# Fitting a nanobody to a Micromonospora cellulose binding domain

The nanobody covers a face of this Micromonospora cellulose binding domain-containing protein that is built mostly from strands, with loops alongside. The surface mixes exposed tryptophans with small and polar residues.

Target sequence: MTVRTTGGGEPPTGGCRVTYAANSWSTGFTGSIAVANTGASAWPNWTLTFRFTGNQQVTQGWSAKFSQSGQQVTVTNESWNGTVAVKGSVSVGFNATYSGTNAAPVGFAVNGTPCTVN

Starting nanobody: QVQLVESGGGLVQAGGSLRLSCAASGSDFRIYLAGWYRQAPGKQRELVAAIDETGKTYYADSVKGRFTISRDNAKNTVYLQMNSLKPGDTAVYYCNLVVLEGYRMYEYWGQGTQVTVSS

Predicted complex (target, then binder):
């Protein structure tokens, strides 16, 4: 079994790569997500999805519109950063709460295509 | 907490240039995301330019090639160099900073600076 996250087994054939980082204190954290277009075509817009595995709740986000239903988070581009060229990238940031363990999210996908995770 | 001071606005003839500055002061913070927005009378506030923590820049189509956003992390200052100004660039320009302050991001808006471009 690999030691990578659930989304980080064999690389998907899709065209995205995610770098996730969190900076945590006892009940909250900041999250950063860099999303790279590793596919064959530019994105005219993008929707990033992922799932927390605990009780994490996004409270504010920047460079994208964040929504959350249960553990599932949906992140959509702003009007000014929707176009991502091949080999280009976009970054988003957020504040969140949690209690207990703050594990990294699983199931990163862009426009429905699973991403590799760094 | 962080305070913003905007400067560099004013009246300029079409074809001229202005440089806007947004200086942030406070203790133990860093700028995560910076942007300049503008609002003309009767219009919605719009993003003009943004620069992220990696230095990647974004521009509205209406200003590409004429405006340049930059940042000086040592001075905690963000600049907007505006060249080839047109009457349609007339607006109040607002600095917007998202800063990391301790373990949380905070958003700050400047009070705005007027830019007027005469024909």
């Amino acid at each position: 079994m690999t030691v990578r996250t659930t989304g980080g087994g064999e690389p998907p054939t899709g065209g995205c790569r995610v770098t996730y980082a969190a900076n945590s204190w006892s009940t909250g954290f900041t999250g950063s997500i860099a999303v790279a277009n590793t596919g064959a075509s530019a994105w005219p817009n993008w929707t990033l999805t992922f799932r927390f595995t605990g009780n994490q709740q996004v409270t504010q986000g920047w460079s994208a519109k964040f929504s959350q239903s249960g553990q599932q988070v949906t992140v959509t581009n702003e009007s000014w950063n929707g176009t991502v060229a091949v080999k280009g990238s976009v970054s988003v940031g957020f504040n969140a709460t949690y209690s207990g363990t703050n594990a990294a999210p699983v199931g990163f996908a862009v426009n429905g295509t699973p991403c590799t995770v760094n | 907490q962080v305070q913003l001071v905007e400067s560099g606005g004013g009246l300029v003839q079409a074809g001229g240039s202005l440089r806007l500055s947004c200086a942030a002061s406070g203790s133990d913070f860093r700028i995560y995301l910076a942007g300049w927005y503008r609002q003309a009378p009767g219009k919605q506030r719009e993003l003009v330019a943004a620069i992220d923590e990696t230095g990647k820049t974004y521009y509205a189509d209406s200003v590409k090639g004429r405006f340049t956003i930059s940042r000086d992390n040592a001075k905690n200052t963000v600049y907007l160099q505006m060249n080839s100004l047109k009457p349609g660039d007339t607006a109040v320009y607002y600095c917007n900073l998202v800063v990391l302050e301790g373990y949380r991001m905070y958003e700050y808006w400047g009070q705005g600076t007027q830019v007027t471009v005469s024909s």

Structures and outcomes are all computed, not measured: each change in binding reflects how a structure prediction model rates that variant's interface. Numbering runs sequentially along each chain, without an antibody scheme. Every step mutates the working design, meaning the best nanobody so far.

## Step 1: Positions 32, 56 and 103

Y to N at position 32, K to R at position 56 and Y to N at position 103 give a large predicted loss. Originally, Y32 in CDR1 hydrogen bonds to the backbone of target V92 and rests on G93. K56 in CDR2 bonds to the backbone of target S89, and Y103 in CDR3 covers target N23, S24 and W25. The variant has no reliable pose, perhaps because asparagine cannot replace either ring's broad surface.

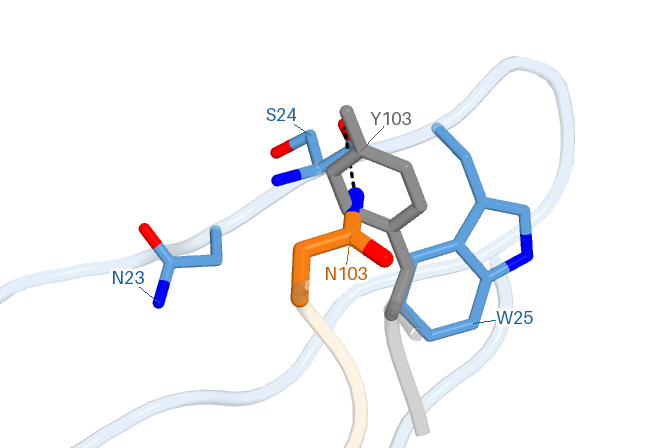
Y to N at position 103 beside target N23, S24 and W25, with the old side chain gray, the new one orange and target residues blue. These views use one predicted model apiece and draw its polar contacts as dashes; the text goes by what most predictions agree on, which may be fewer bonds.

## Step 2: Positions 32 and 102

With Y to T at position 32 and G to S at position 102, the model finds binding less likely. Threonine keeps no stable hold where Y32 met target V92 and G93, probably for lack of reach. G102 in CDR3 only grazed target N23, and serine finds no lasting partner. Y103 trades its contact with target N23 for a bond from its own backbone to target T30.

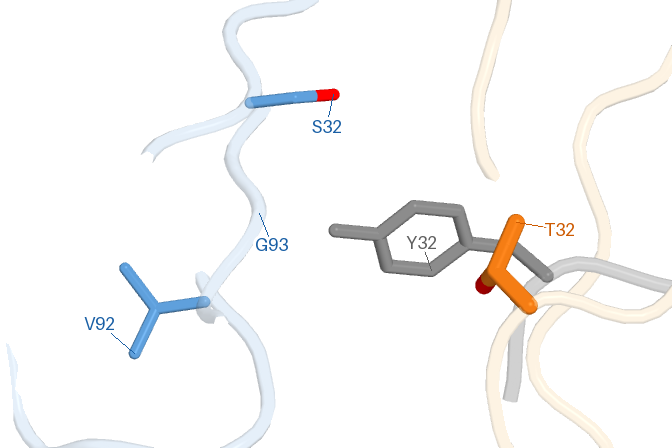
Y to T at position 32, near target S32, V92 and G93.

## Step 3: Positions 32 and 104

Combining Y to L at position 32 with R to N at position 104 makes binding much less likely, by the model. Leucine is hydrophobic but lacks the flat ring of Y32, and asparagine may be too short for the hydrogen bond from R104 in CDR3 to target Q60. The model cannot place the variant with confidence.

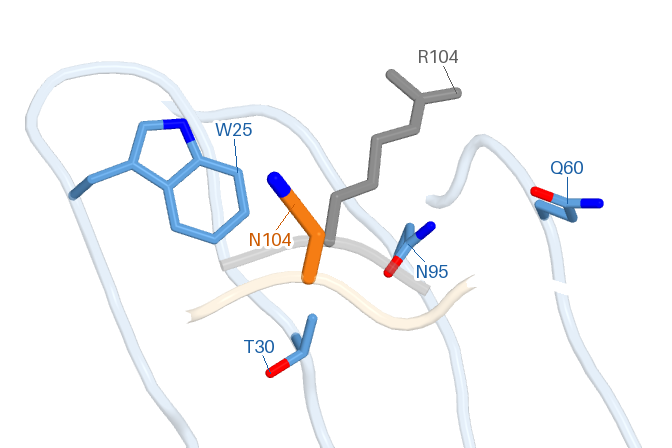
R to N at position 104, near target W25, T30, Q60 and N95.

## Step 4: Positions 104 and 105

R to G at position 104 and M to F at position 105 bring a steep predicted loss. Glycine has no side chain to reach target Q60. M105 in CDR3 lay against target W62 and G93, its backbone bonded to N95. Without a dependable pose, how phenylalanine sits there is unknown.

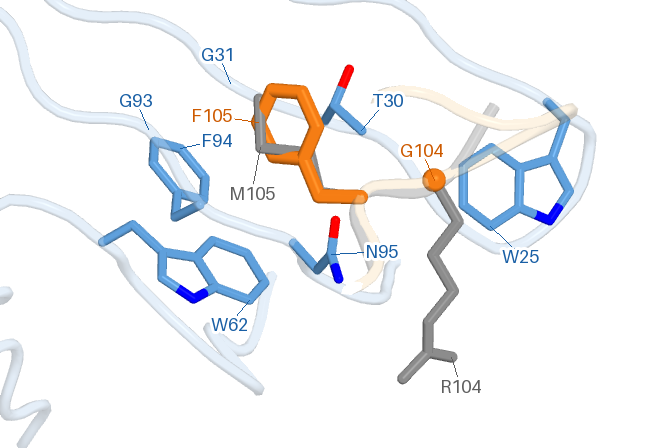
M to F at position 105 and R to G at position 104, overlaid on the earlier pose near target T30, W62, G93 and N95.

## Step 5: Positions 56 and 107

K to T at position 56 plus E to Q at position 107 is a predicted loss. Threonine, shorter than lysine, drops the bond to the backbone of target S89. E107 in CDR3 leaned on target W62, which glutamine only brushes. Either change could be responsible.

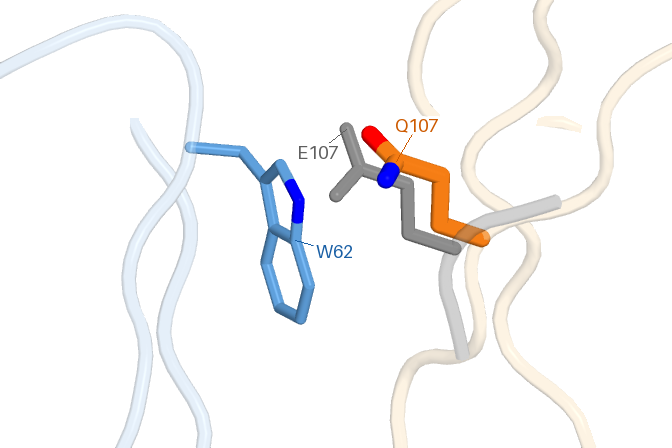
E to Q at position 107, beside target W62.

## Step 6: Positions 32, 56 and 58

The model rates binding far less likely after Y to E at position 32, K to L at position 56 and Y to W at position 58. No convincing pose remains. Glutamate puts a charge where a ring met target G93, and leucine cannot donate lysine's hydrogen bond. Tryptophan may crowd the spot where Y58 in CDR2 lies against target W80 and N81.

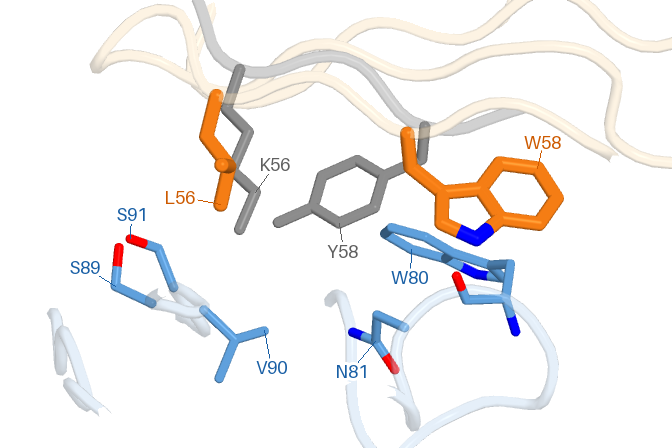
Y to W at position 58 and K to L at position 56, near target W80, N81 and S89.

## Step 7: Positions 32, 56 and 107

Y to I at position 32, K to T at position 56 and E to Q at position 107 produce a large predicted loss. The variant differs from step 5 only at position 32, so isoleucine accounts for the further drop and the now uncertain pose. A branched side chain probably fits over target V92 and G93 less well than a flat ring.

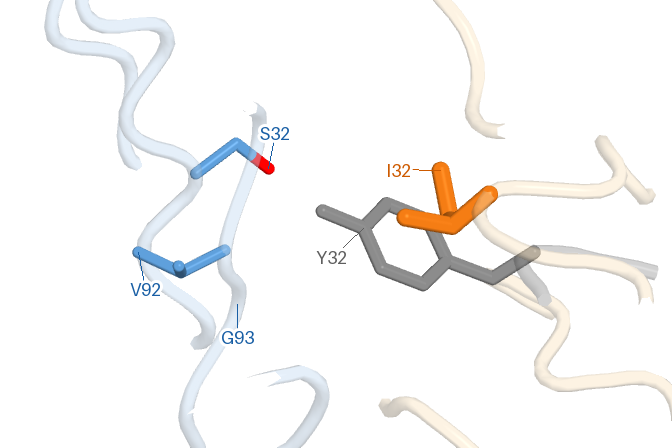
Y to I at position 32, near target S32, V92 and G93.

## Step 8: Positions 33 and 103

After L to W at position 33 and Y to H at position 103, binding is much less likely, by the model. L33 in CDR1 only skimmed target W62 and S63, yet may lack room for tryptophan. Histidine offers target N23, S24 and W25 a smaller, more polar ring. The pose is too uncertain to test either idea.

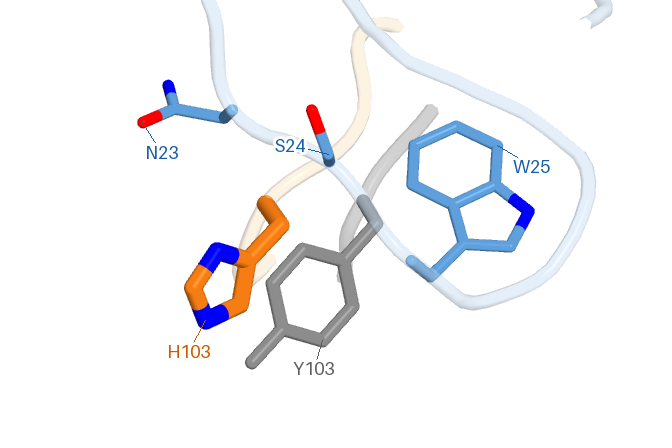
Y to H at position 103, beside target N23, S24 and W25.

## Step 9: Positions 100, 103 and 104

A heavy predicted loss follows L to I at position 100, Y to G at position 103 and R to N at position 104. These reshape the CDR3 side chain resting on target T30, remove the ring at target W25 and shorten the partner of target Q60. The model finds no settled pose, possibly because so much of the loop's grip changes at once.

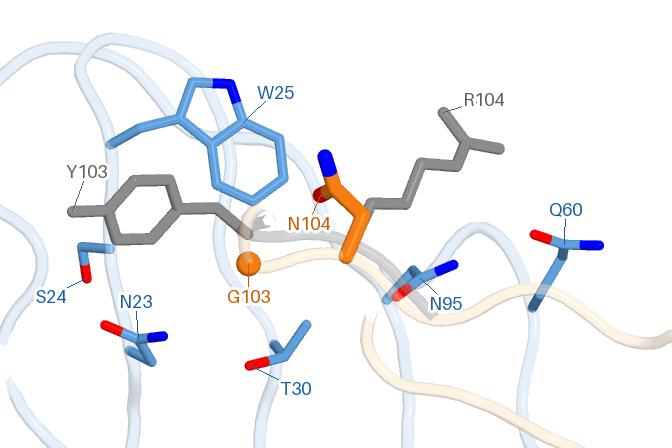
Y to G at position 103 and R to N at position 104, overlaid on the earlier pose near target N23, W25 and Q60.

## Step 10: Positions 53 and 102

E to N at position 53 and G to R at position 102 give a large predicted gain. The mutated residues' own contacts hardly explain it. N53 in CDR2 grazes target S91, as glutamate did, and now S32, while R102 stays at the fringe of target N23. Nanobody Y32, however, gains packing and a hydrogen bond with target S32, so removing the charge at 53 may help its neighbor settle. Both mutations enter the working design.

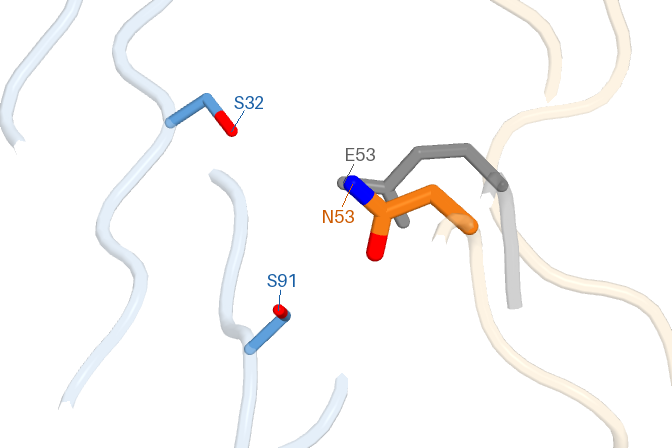
E to N at position 53, near target S32 and S91.

## Step 11: Positions 32, 58 and 105

With Y to F at position 32, Y to F at position 58 and M to L at position 105, the nanobody is less likely to bind, by the model. F32 still covers target V92 and G93 but loses the hydrogen bonds to target S32 and V92. F58 keeps target W80 and N81, L105 adds target F94, and Y103 slips off target S24. The missing bonds may contribute, though no mutation is tested alone.

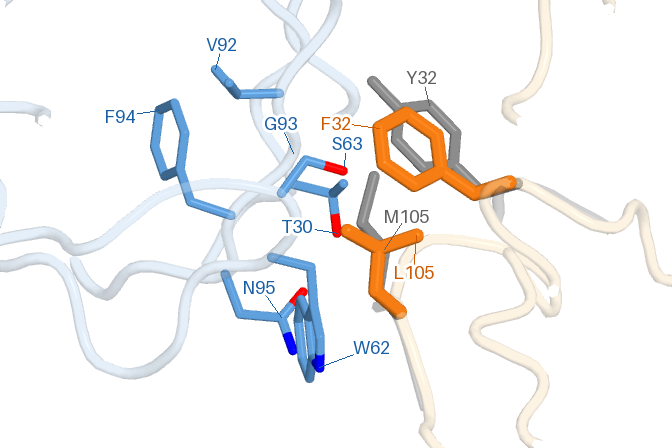
M to L at position 105 and Y to F at position 32, near target W62, V92, G93 and F94.

## Step 12: Positions 33 and 104

L to N at position 33 with R to N at position 104 causes a large predicted loss and leaves the placement unresolved. A hydrophobic residue near target W62 turns polar. The arginine that bonded to target Q60, and by now also lay along N95, is gone. Either could matter.

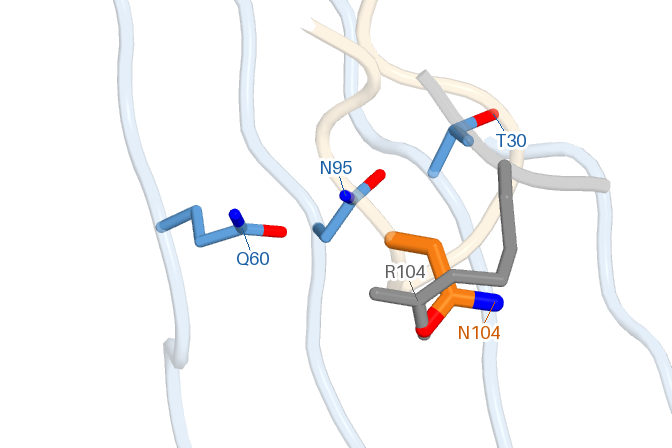
R to N at position 104, overlaid on the earlier pose near target T30, Q60 and N95.

## Step 13: Positions 33 and 105

L to Y at position 33 and M to K at position 105 leave binding far less likely, by the model, with no trustworthy pose. M105 nestled among target T30, W62 and G93, where burying a lysine charge is probably costly. Tyrosine also adds bulk beside target W62.

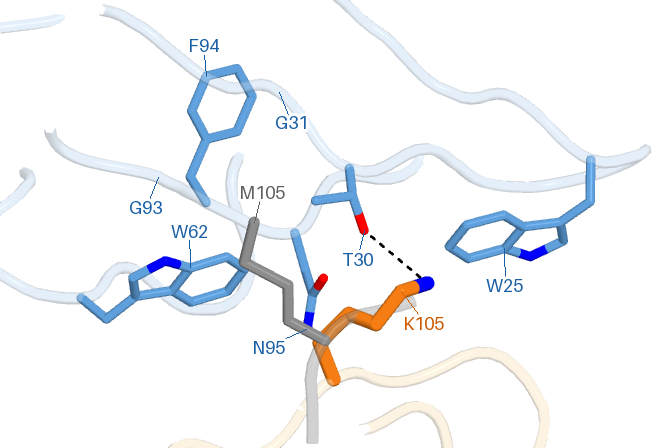
M to K at position 105, near target T30, W62, G93 and F94.

## Step 14: Positions 54, 104 and 105

T to I at position 54, R to G at position 104 and M to F at position 105 yield a predicted gain. I54 in CDR2 presses against target S91, which threonine only brushed, and N53 now hydrogen bonds to that serine. F105 keeps methionine's contacts and backbone bond while spreading onto target F94 and N95. This seems to outweigh losing the bond to target Q60, along with Y32's packing against target V92 and Y103's against N23 and S24.

All three mutations are carried forward. The same changes at 104 and 105 fared badly in step 4, so their value apparently depends on N53, I54 or R102.

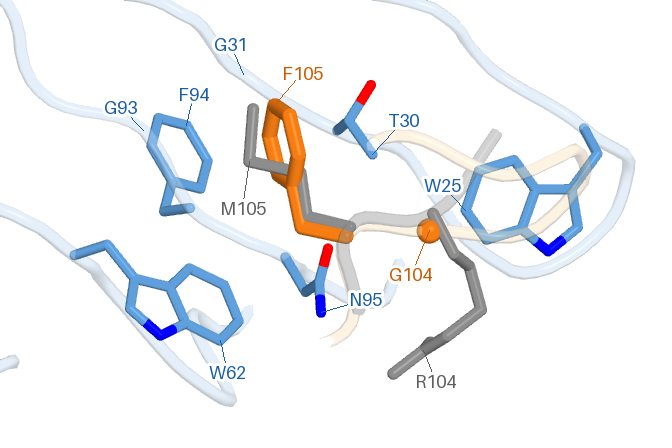
M to F at position 105 and R to G at position 104, near target T30, W62, F94 and N95.

## Step 15: Positions 32 and 100

The model finds binding more likely with Y to F at position 32 and L to E at position 100. Leucine simply rested on target T30, whereas glutamate keeps that contact and hydrogen bonds to target N23 and T30, both able donors to a carboxylate. F32 gives up target S32 and the bond to V92 but covers V92 and G93. Elsewhere, L33 reaches target W80, I54 reaches target S89, and K56 loses its bond there.

Both mutations join the working design. Since F32 was also part of the loss in step 11, E100 is the likelier contributor, though this is an inference.

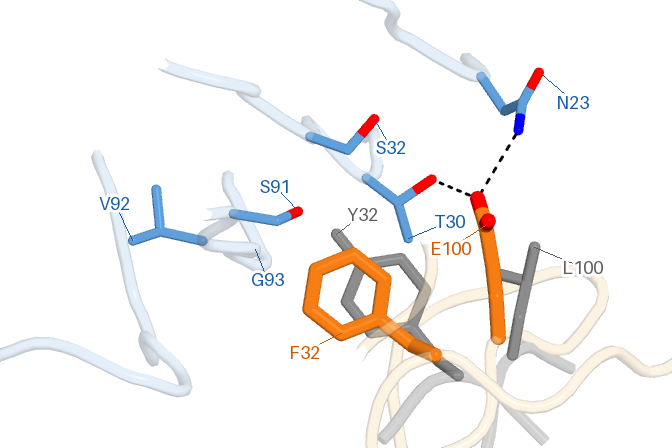
Y to F at position 32 and L to E at position 100, near target N23, T30, V92 and G93.

## Step 16: Positions 103, 104 and 105

Y to V at position 103, G to F at position 104 and F to P at position 105 lead to a sharp predicted loss, with no clear pose. The rings against target W25 and W62 are gone, and bulk replaces a flexible glycine. Proline also lacks a backbone NH, which may disrupt the bond to target N95.

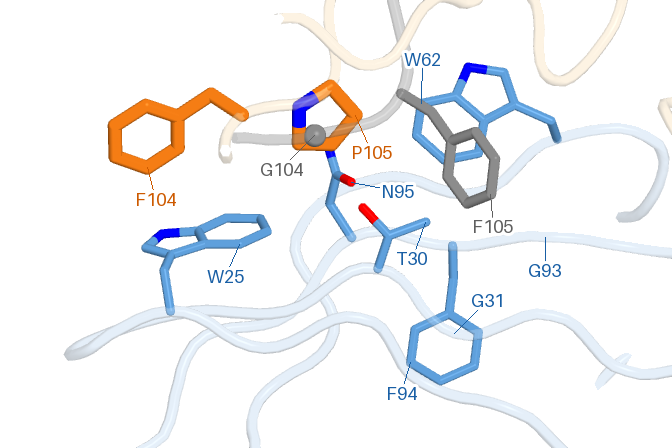
F to P at position 105 and G to F at position 104, near target W25, W62 and N95.

## Step 17: Positions 100, 102 and 105

Binding becomes much less likely, by the model, with E to R at position 100, R to T at position 102 and F to T at position 105. Arginine cannot accept hydrogen bonds from target N23 and T30 as glutamate can, and threonine is probably too small to span target W62 to F94. R102 only skirted target W25. The variant cannot be placed reliably.

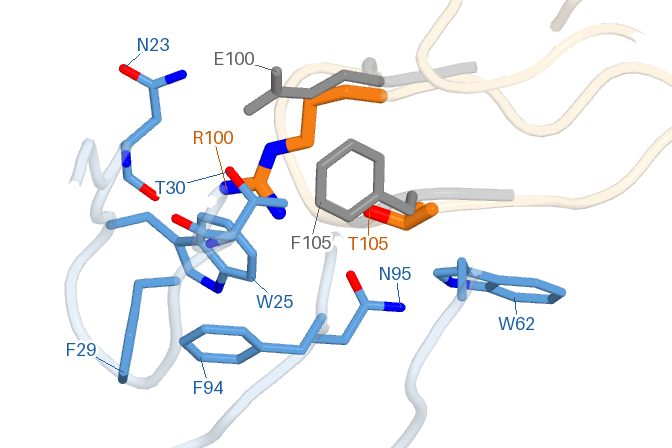
F to T at position 105 and E to R at position 100, overlaid on the earlier pose near target N23, T30, W62 and F94.

## Step 18: Positions 58, 103 and 104

Y to L at position 58, Y to W at position 103 and G to Y at position 104 amount to a large predicted loss. W103 extends from target W25 to N23 and S24, bonding to the latter's backbone. Y104 bonds to target Q60 and lies along N95, and F32 reaches target W62. However, L58 loses target N81, and framework L47 leaves target W80. That loop contact may be important, but the contacts do not explain so large a drop.

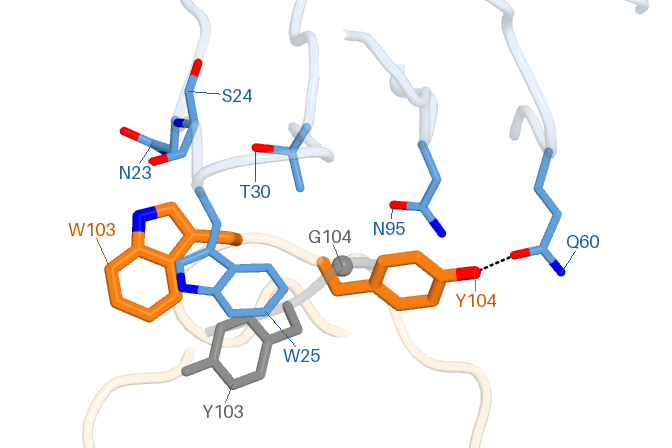
Y to W at position 103 and G to Y at position 104, near target S24, W25, Q60 and N95.

## What this target wants from a binder

The best design comes from step 15 and carries F32, N53, I54, E100, R102, G104 and F105. It is far more likely to bind than the start, by the model, and its predicted interface is confident.

Final nanobody: QVQLVESGGGLVQAGGSLRLSCAASGSDFRIFLAGWYRQAPGKQRELVAAIDNIGKTYYADSVKGRFTISRDNAKNTVYLQMNSLKPGDTAVYYCNLVVEERYGFYEYWGQGTQVTVSS

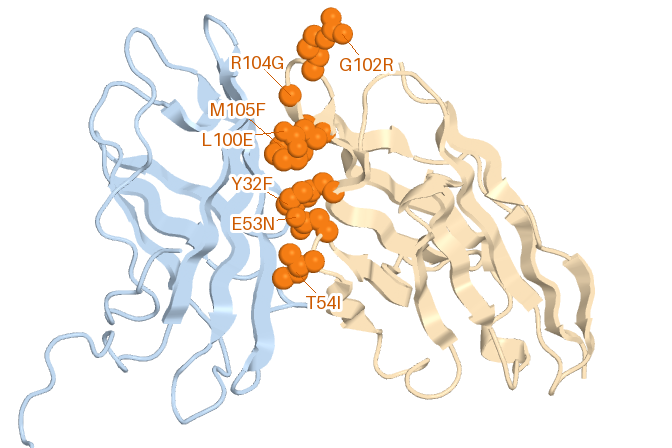
The final complex, with the target pale blue, the nanobody pale orange and side chains that differ from the start as orange spheres.

The predictions favor flat rings over this face: tyrosine or phenylalanine at 32 over target V92 and G93, and tyrosine at 103 against target W25. Position 105 suits a large hydrophobic residue across target T30, W62 and G93 to N95, with its backbone free to bond to N95. V98 also supports target W62, while L33, L47 and Y58 gather around target W80.

Polar target residues appear to want matched partners: glutamate at 100 for N23 and T30, and neutral asparagine at 53 for S91, with isoleucine at 54 lying over S89 and S91. The nanobody's bond to target Q60 and the K56 bond to target S89 can be given up when other contacts compensate.

The predictions disfavor nonaromatic residues at 32, replacing L33 or Y103, asparagine at 104, and lysine, threonine or proline at 105. Most of these appear only in combinations, so they are cautions more than rules.